# Shaping a minibinder against a DUF4160 protein

The starting design is a 90-residue minibinder that rests its third helix and nearby loops against a helix and strand of its target, a DUF4160 domain-containing protein from Alphaproteobacteria. Every structure and binding outcome here comes from computation rather than experiment.

Target sequence: MPTVLTIRNIRVAIYTNDHPPPHVHALKGNQAEARFKLNCPEGPVELWDHEGFRLSELNEISAAITDHLGDICRKWREIHG

Starting binder: MTLEEALKEVEALLKKYEGDGKKAIAAMKPVFKASAKDAKEKGKGQDPDDPTTIAGLVTEANIILMMYGAEPDKHAKRLLTLFRKIVALA

A model of the two together, with the target as the first chain:
């Protein structure tokens, strides 16, 4: 499960055994998980579901995904495409 | 754009796109962005996870703008409520 971003103790990854549509998982250890739909190639990034994250953390994660969206979408395609 | 000006725009957009929450939210996104500097100034130093503060309400509004695909009419109405609360605190 390739990591595409790290924000302090939050890891954003593409799961290799996952399925379309293009999306990523954000993880904070065992404490929090969220799924973000990429809407490749141009976005916008959407929040599918979340548990355990503070809202400010979700904001920060989405901004980081958006800033790197092109690279993440290319990586998704390399893995699943 | 000031938060008061943004509220007036959000009210008009919700009325204009009543029953079409997806379009309402899409139209509200640039209003939210245009008022972001004023919101940041007014919420400076506040906890962005405290729903009783401008910072917390702005944080929730941004999350809703991201999740508009699920229950868009409900979320568009919530955005108006959030802007009303923000202006009341400003």
């Amino acid at each position: 499960m390739p990591t595409v971003l790290t924000i302090r103790n939050i890891r954003v990854a593409i799961y290799t055994n996952d399925h379309p549509p293009p999306h990523v998982h954000a993880l904070k250890g065992n404490q929090a998980e969220a799924r973000f739909k990429l809407n490749c190639p141009e976005g916008p990034v959407e929040l599918w579901d979340h548990e355990g994250f503070r809202l400010s953390e979700l904001n920060e994660i989405s901004a980081a995904i958006t800033d790197h969206l092109g690279d993440i979408c290319r990586k998704w395609r390399e893995i699943h495409g | 754009m000031t938060l008061e000006e943004a509220l007036k725009e959000v009210e008009a957009l919700l009325k204009k796109y009543e029953g079409d929450g997806k379009k309402a939210i899409a139209a509200m996104k640039p209003v939210f962005k245009a008022s972001a500097k004023d919101a940041k100034e007014k919420g400076k130093g506040q906890d962005p996870d405290d729903p009783t503060t401008i910072a917390g309400l702005v944080t929730e509004a941004n999350i809703i703008l991201m999740m508009y695909g699920a229950e868009p009419d409900k979320h568009a109405k919530r955005l108006l409520t959030l802007f009303r609360k923000i202006v009341a605190l400003a």

In a binder loop, P48 touches target S56, while D49 lies against target R54 and hydrogen-bonds to L55 and S56. On the binder's third helix, T59, E60 and I63 gather around target L55, and N62 meets target N59. Binder M66 and M67 reach target L47. Each variant is compared with the baseline, the best design so far.

## The third helix and the loop before it

Does T59→D, at a binder helix position touching target L55, make a better or a worse binder? A worse one, by prediction, so the baseline stays. The aspartate hydrogen-bonds to target N59 but leaves L55, and binder D49 loses its bond to the L55 backbone. The new polar contacts probably fail to repay those losses.

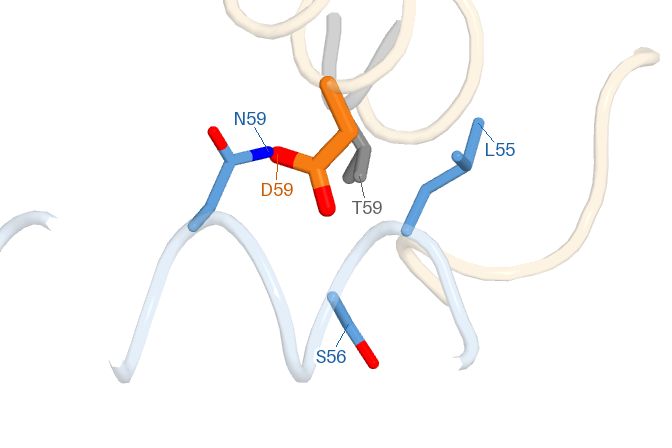
T59→D beside target L55, S56 and N59, with the old side chain gray, the new one orange and target residues blue. In every panel, a dashed line is a polar contact in that particular model; the text goes by what most predictions agree on, which may be fewer bonds.

Binder K8, in the first helix, has no lasting target contact, while M66 touches target L47 and S62. Do K8→A and M66→T weaken or strengthen the grip? They greatly weaken the predicted grip, and no reliable pose emerges. Losing methionine's long nonpolar reach is the likelier cause, though the changes are not separated.

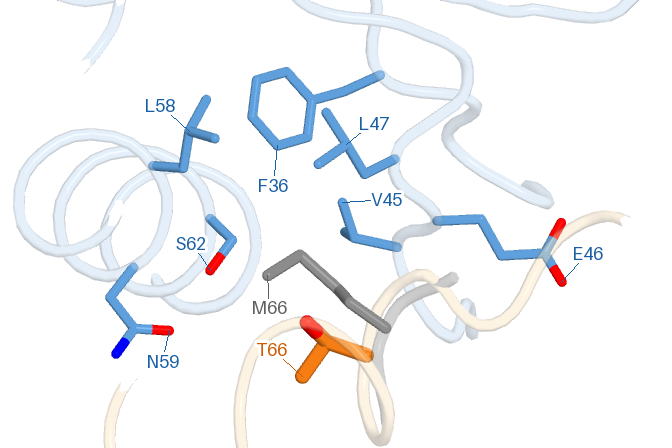
M66→T, overlaid on the earlier pose, near target L47, L58, N59 and S62.

Is affinity lost with D49→E and N62→S, which alter the binder's contacts with target R54 through S56 and with target N59, respectively? Yes, predicted affinity falls sharply. The binder has no dependable placement, perhaps because lengthening one side chain and shortening the other spoils their hydrogen-bond geometry.

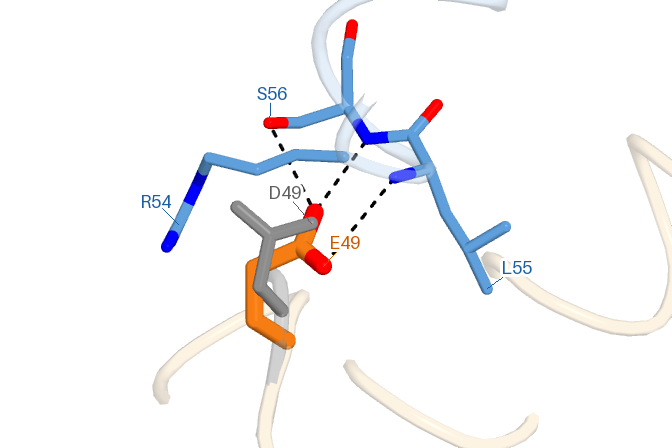
D49→E beside target R54, L55 and S56.

Is the binder better or worse with T59→F and M66→Y, replacing the threonine on target L55 and the methionine on target L47 and S62? Much worse, as modelled, with no convincing complex. Rigid aromatic rings may be too bulky at either site.

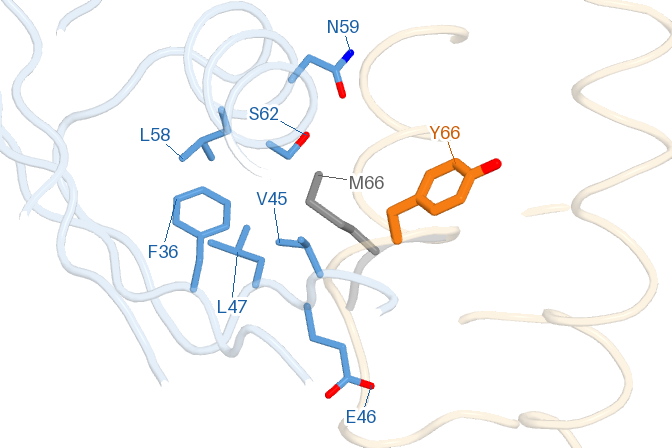
M66→Y, superimposed on the earlier pose, near target L47, L58, N59 and S62.

Binder N62 hydrogen-bonds to target N59, and I63 nestles against target L55, L58 and N59. What do N62→P and I63→G do to the grip? The computed grip is far weaker and the pose uncertain. Proline and glycine both tend to destabilize helices, and glycine also removes a nonpolar side chain, so fold and packing may both suffer.

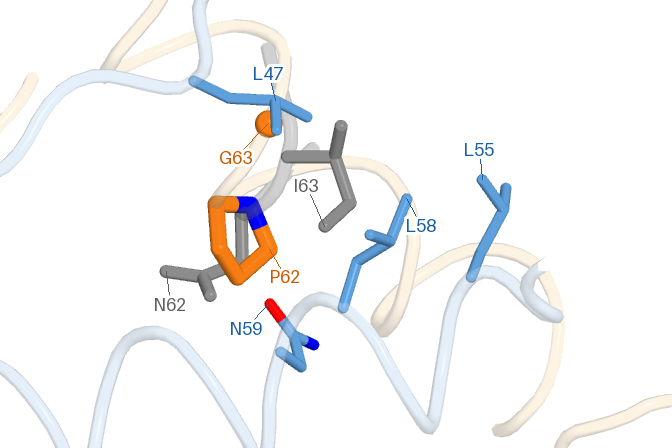
N62→P and I63→G, overlaid on the earlier pose, with target L47, L55, L58 and N59.

Does affinity drop when D49→S replaces the binder's aspartate beside target R54 through S56 and N62→F replaces its asparagine on target N59? Yes, a large drop is predicted, without a trustworthy pose. Serine lacks aspartate's charge and phenylalanine lacks asparagine's hydrogen-bonding groups, so either could be responsible.

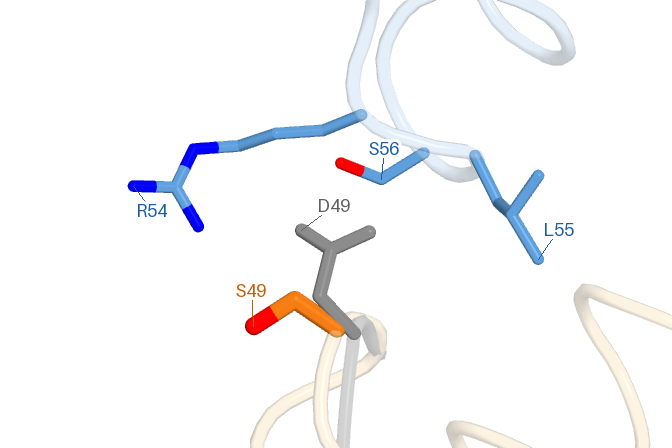
D49→S, placed on the earlier pose, beside target R54, L55 and S56.

Do T59→S and I63→V, trimming the binder's threonine on target L55 and its isoleucine on target L55, L58 and N59, give a better or a worse binder? A better one, by prediction, and both changes enter the baseline. Binder S59 leaves L55 and hydrogen-bonds through its backbone to target N59, while binder N62 loses its bond to that residue. V63 keeps both target leucines. Smaller side chains may let the helix settle more comfortably, but neither earns the credit alone.

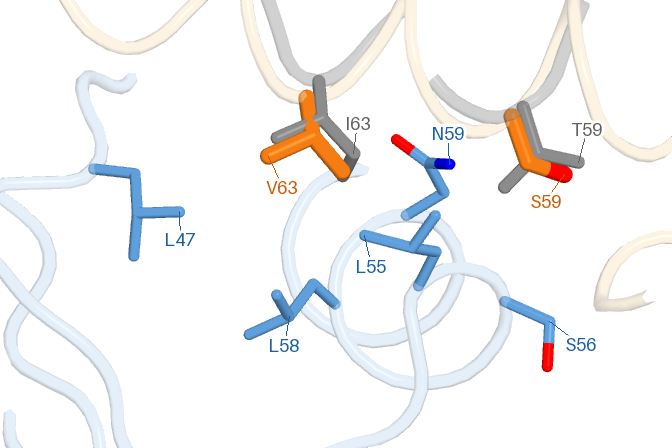
T59→S and I63→V among target L47, L55, S56, L58 and N59.

Binder S59 now bonds to target N59, and M66 touches target L47, L58, N59 and S62, sharing a backbone hydrogen bond with L47. Do S59→L and M66→V tighten or loosen the grip? They loosen the modelled grip severely, leaving no credible pose. Valine may be too short to fill methionine's place, or leucine may crowd the target helix.

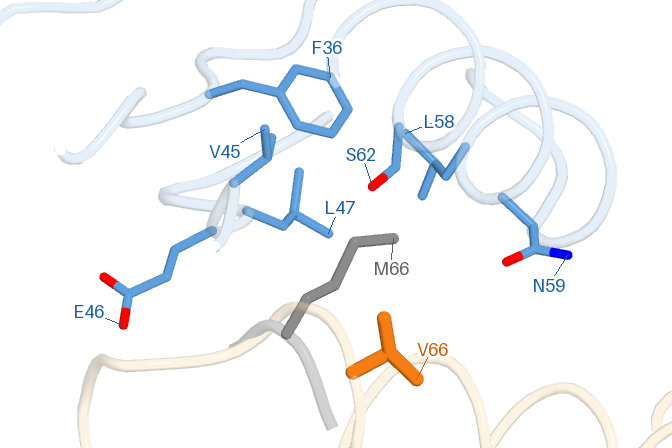
M66→V near target L47, L58, N59 and S62.

Is affinity lost when M66→V, at that same site on target L47, accompanies V63→T, where the binder meets target L55 and L58? Yes, expected affinity is far lower, and the pose is unresolved. Threonine brings a hydroxyl to a nonpolar patch, though the shortened residue 66 could also explain the loss.

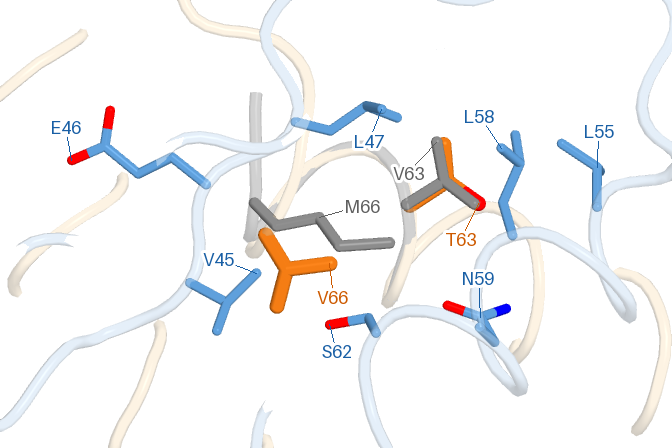
V63→T and M66→V, overlaid on the earlier pose, near target L47, L55, L58 and S62.

## The flanking loops

Is the binder better or worse with M67→L, in the loop that touches target L47? Neither: predicted binding is comparable, and the baseline keeps methionine. Leucine also rests on L47, suggesting that either nonpolar side chain serves.

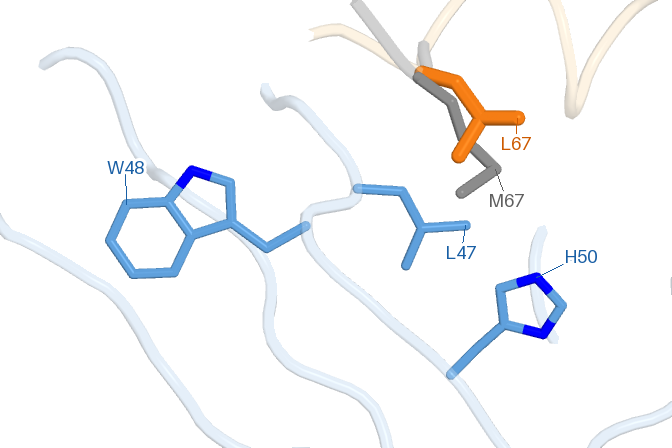
M67→L beside target L47, W48 and H50.

Binder P48 lies against target S56, and binder Y68 against target E46. Do P48→Y and Y68→K weaken or strengthen the grip? They weaken it, as computed. Y48 only grazes S56, while K68 keeps the E46 contact and adds a salt bridge. Losing proline's fit or rigidity may outweigh that ion pair, although the lysine could carry its own cost.

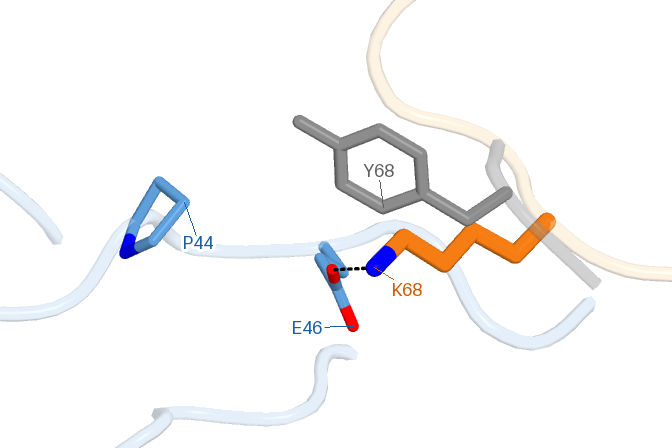
Y68→K near target P44 and E46.

## The helix face around target L55 and L58

Does the binder lose affinity with S59→T, where its backbone bonds to target N59, and A90→Q, at a terminus with no steady hold on the target? No, predicted affinity rises, and both changes are carried forward. T59 keeps the backbone bond and adds packing against target L55 and S56, and binder E60 regains L55. Q90 makes no lasting contact, so threonine's extra methyl is the likelier, though unproven, contributor.

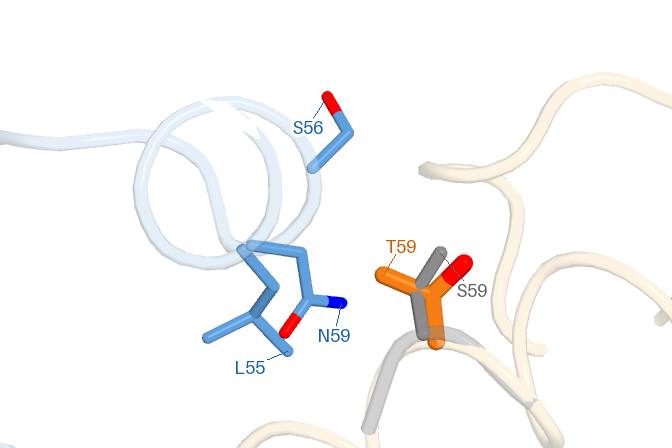
S59→T beside target L55, S56 and N59.

Do V63→I and Y68→K, at the binder's contacts with target L55 and L58 and with target E46, improve or worsen it? They worsen predicted binding. I63 adds target N59 to its contacts and binder M66 gains E46, but K68 merely brushes target E46 and L47. Binder T59 loses target S56 and its bond to N59. The larger isoleucine may displace the helix, though the lysine clouds that reading.

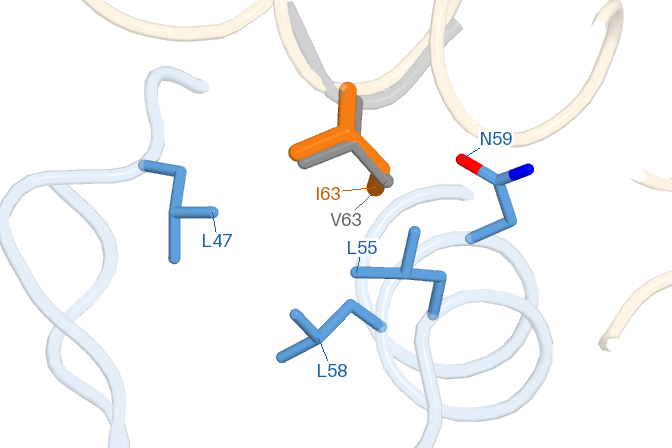
V63→I among target L47, L55, L58 and N59.

How does the grip respond to V63→N and M66→S, replacing binder residues that together cover target L47, L55, L58, N59 and S62? The predicted grip weakens drastically, and no reliable arrangement appears. Small polar groups are probably poor partners for this leucine-rich surface.

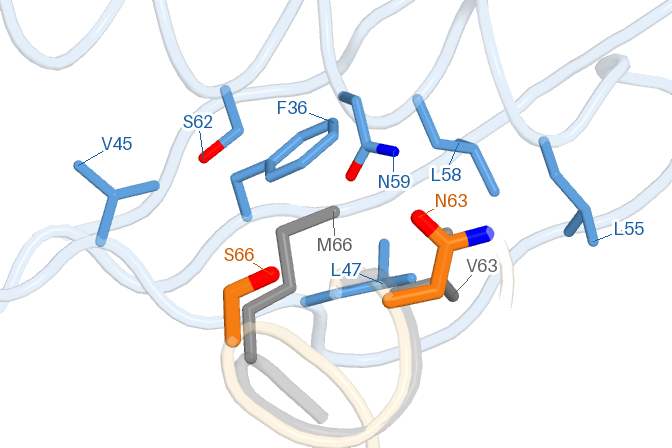
V63→N and M66→S, superimposed on the earlier pose, near target L47, L55, L58 and S62.

## The charged edges and the helix between them

Does Y68→E, in the binder loop resting on target E46, cost affinity? No, computed affinity is about the same, and tyrosine stays in the baseline. The glutamate forms a salt bridge with target K37 and a backbone hydrogen bond with target L47, but sits near the negative E46. Attraction and repulsion may roughly cancel.

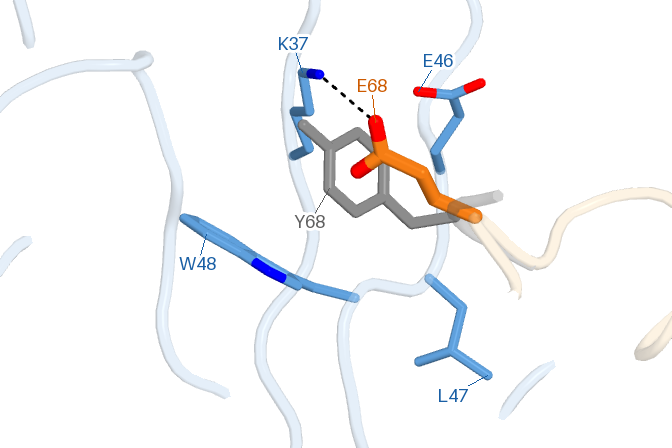
Y68→E with target K37, E46, L47 and W48.

Binder T59 touches target L55 and S56 and bonds to N59, while V63 meets target L55 and L58. Do T59→S and V63→I make a better or a worse binder? A worse one, as modelled. S59 retains only the backbone bond, binder E60 leaves L55, and I63 again reaches target N59. Serine appeared in an earlier gain alongside valine, which suggests that valine was the helpful half of that pair.

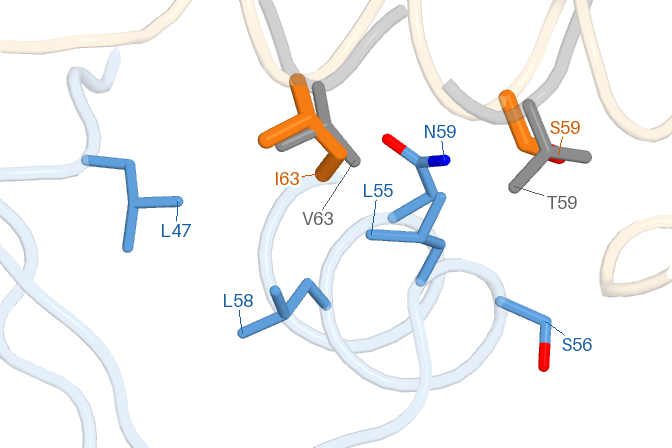
T59→S and V63→I near target L47, L55, S56, L58 and N59.

In the baseline, binder D49 forms a salt bridge with target R54 and hydrogen-bonds to target S56. Does the D49→N variant lose affinity? Yes, the predicted loss is large. Asparagine keeps the R54 packing and the S56 bonds but not the salt bridge. This points to the negative charge as important, even though the bridge does not appear in every model containing aspartate.

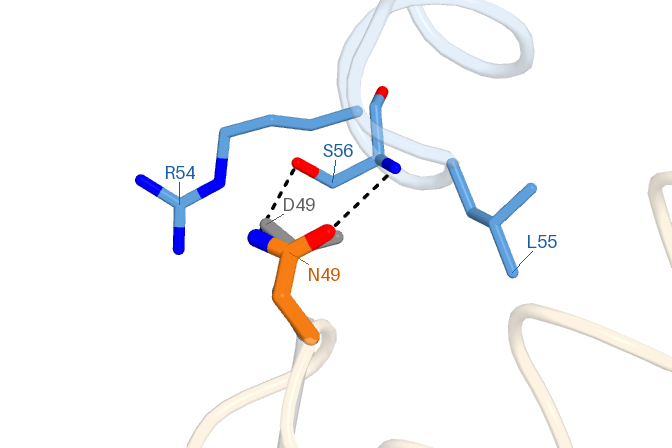
D49→N beside target R54, L55 and S56.

Does Y68→P, replacing the binder's ring against target E46, weaken or strengthen the grip? It strengthens the predicted grip and joins the baseline. Proline also lies against E46, so that contact does not explain the gain. It may stiffen the loop in a useful shape.

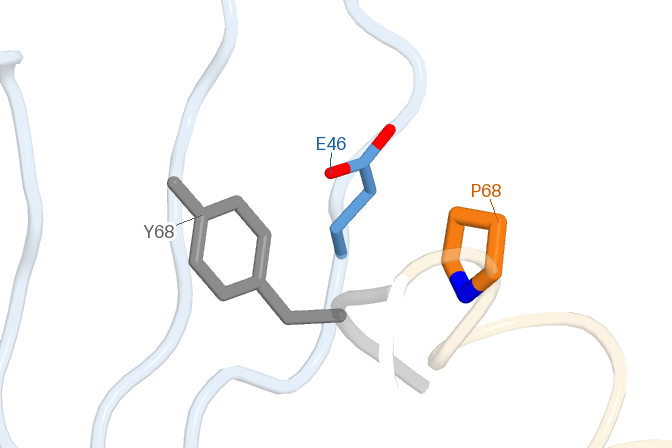
Y68→P beside target E46, with the old binder overlaid on the new pose.

## The whole interface

The best design carries I63→V, Y68→P and A90→Q, with position 59 back at threonine. It is predicted to bind far better than the start, with a confidently modelled interface.

Final binder: MTLEEALKEVEALLKKYEGDGKKAIAAMKPVFKASAKDAKEKGKGQDPDDPTTIAGLVTEANVILMMPGAEPDKHAKRLLTLFRKIVALQ

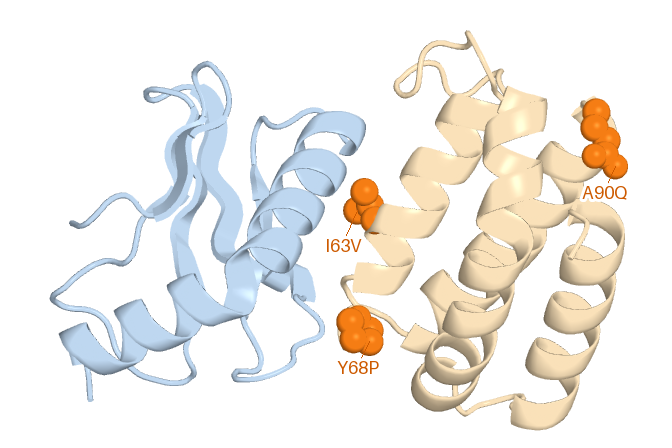
The final complex, with the target pale blue, the binder pale orange and side chains that differ from the start as orange spheres.

The predictions favor a nonpolar binder core over target L47, L55 and L58, with compact valine at 63 and long, flexible methionine at 66. Every variant replacing M66 fares far worse, though each also carries another change. Around this core, they favor binder T59 against target L55 and S56, binder N62 bonding to target N59, and especially a negatively charged D49 beside target R54 and S56. Binder P48 and E60 supply further packing, position 67 accepts methionine or leucine, and proline is the best residue tried at 68.

They argue against neutralizing binder D49 or putting aspartate at 59. Less directly, from paired changes, they also discourage bulky residues at 48 or 59, polar ones at 63 or 66, and helix-breaking residues within the third helix.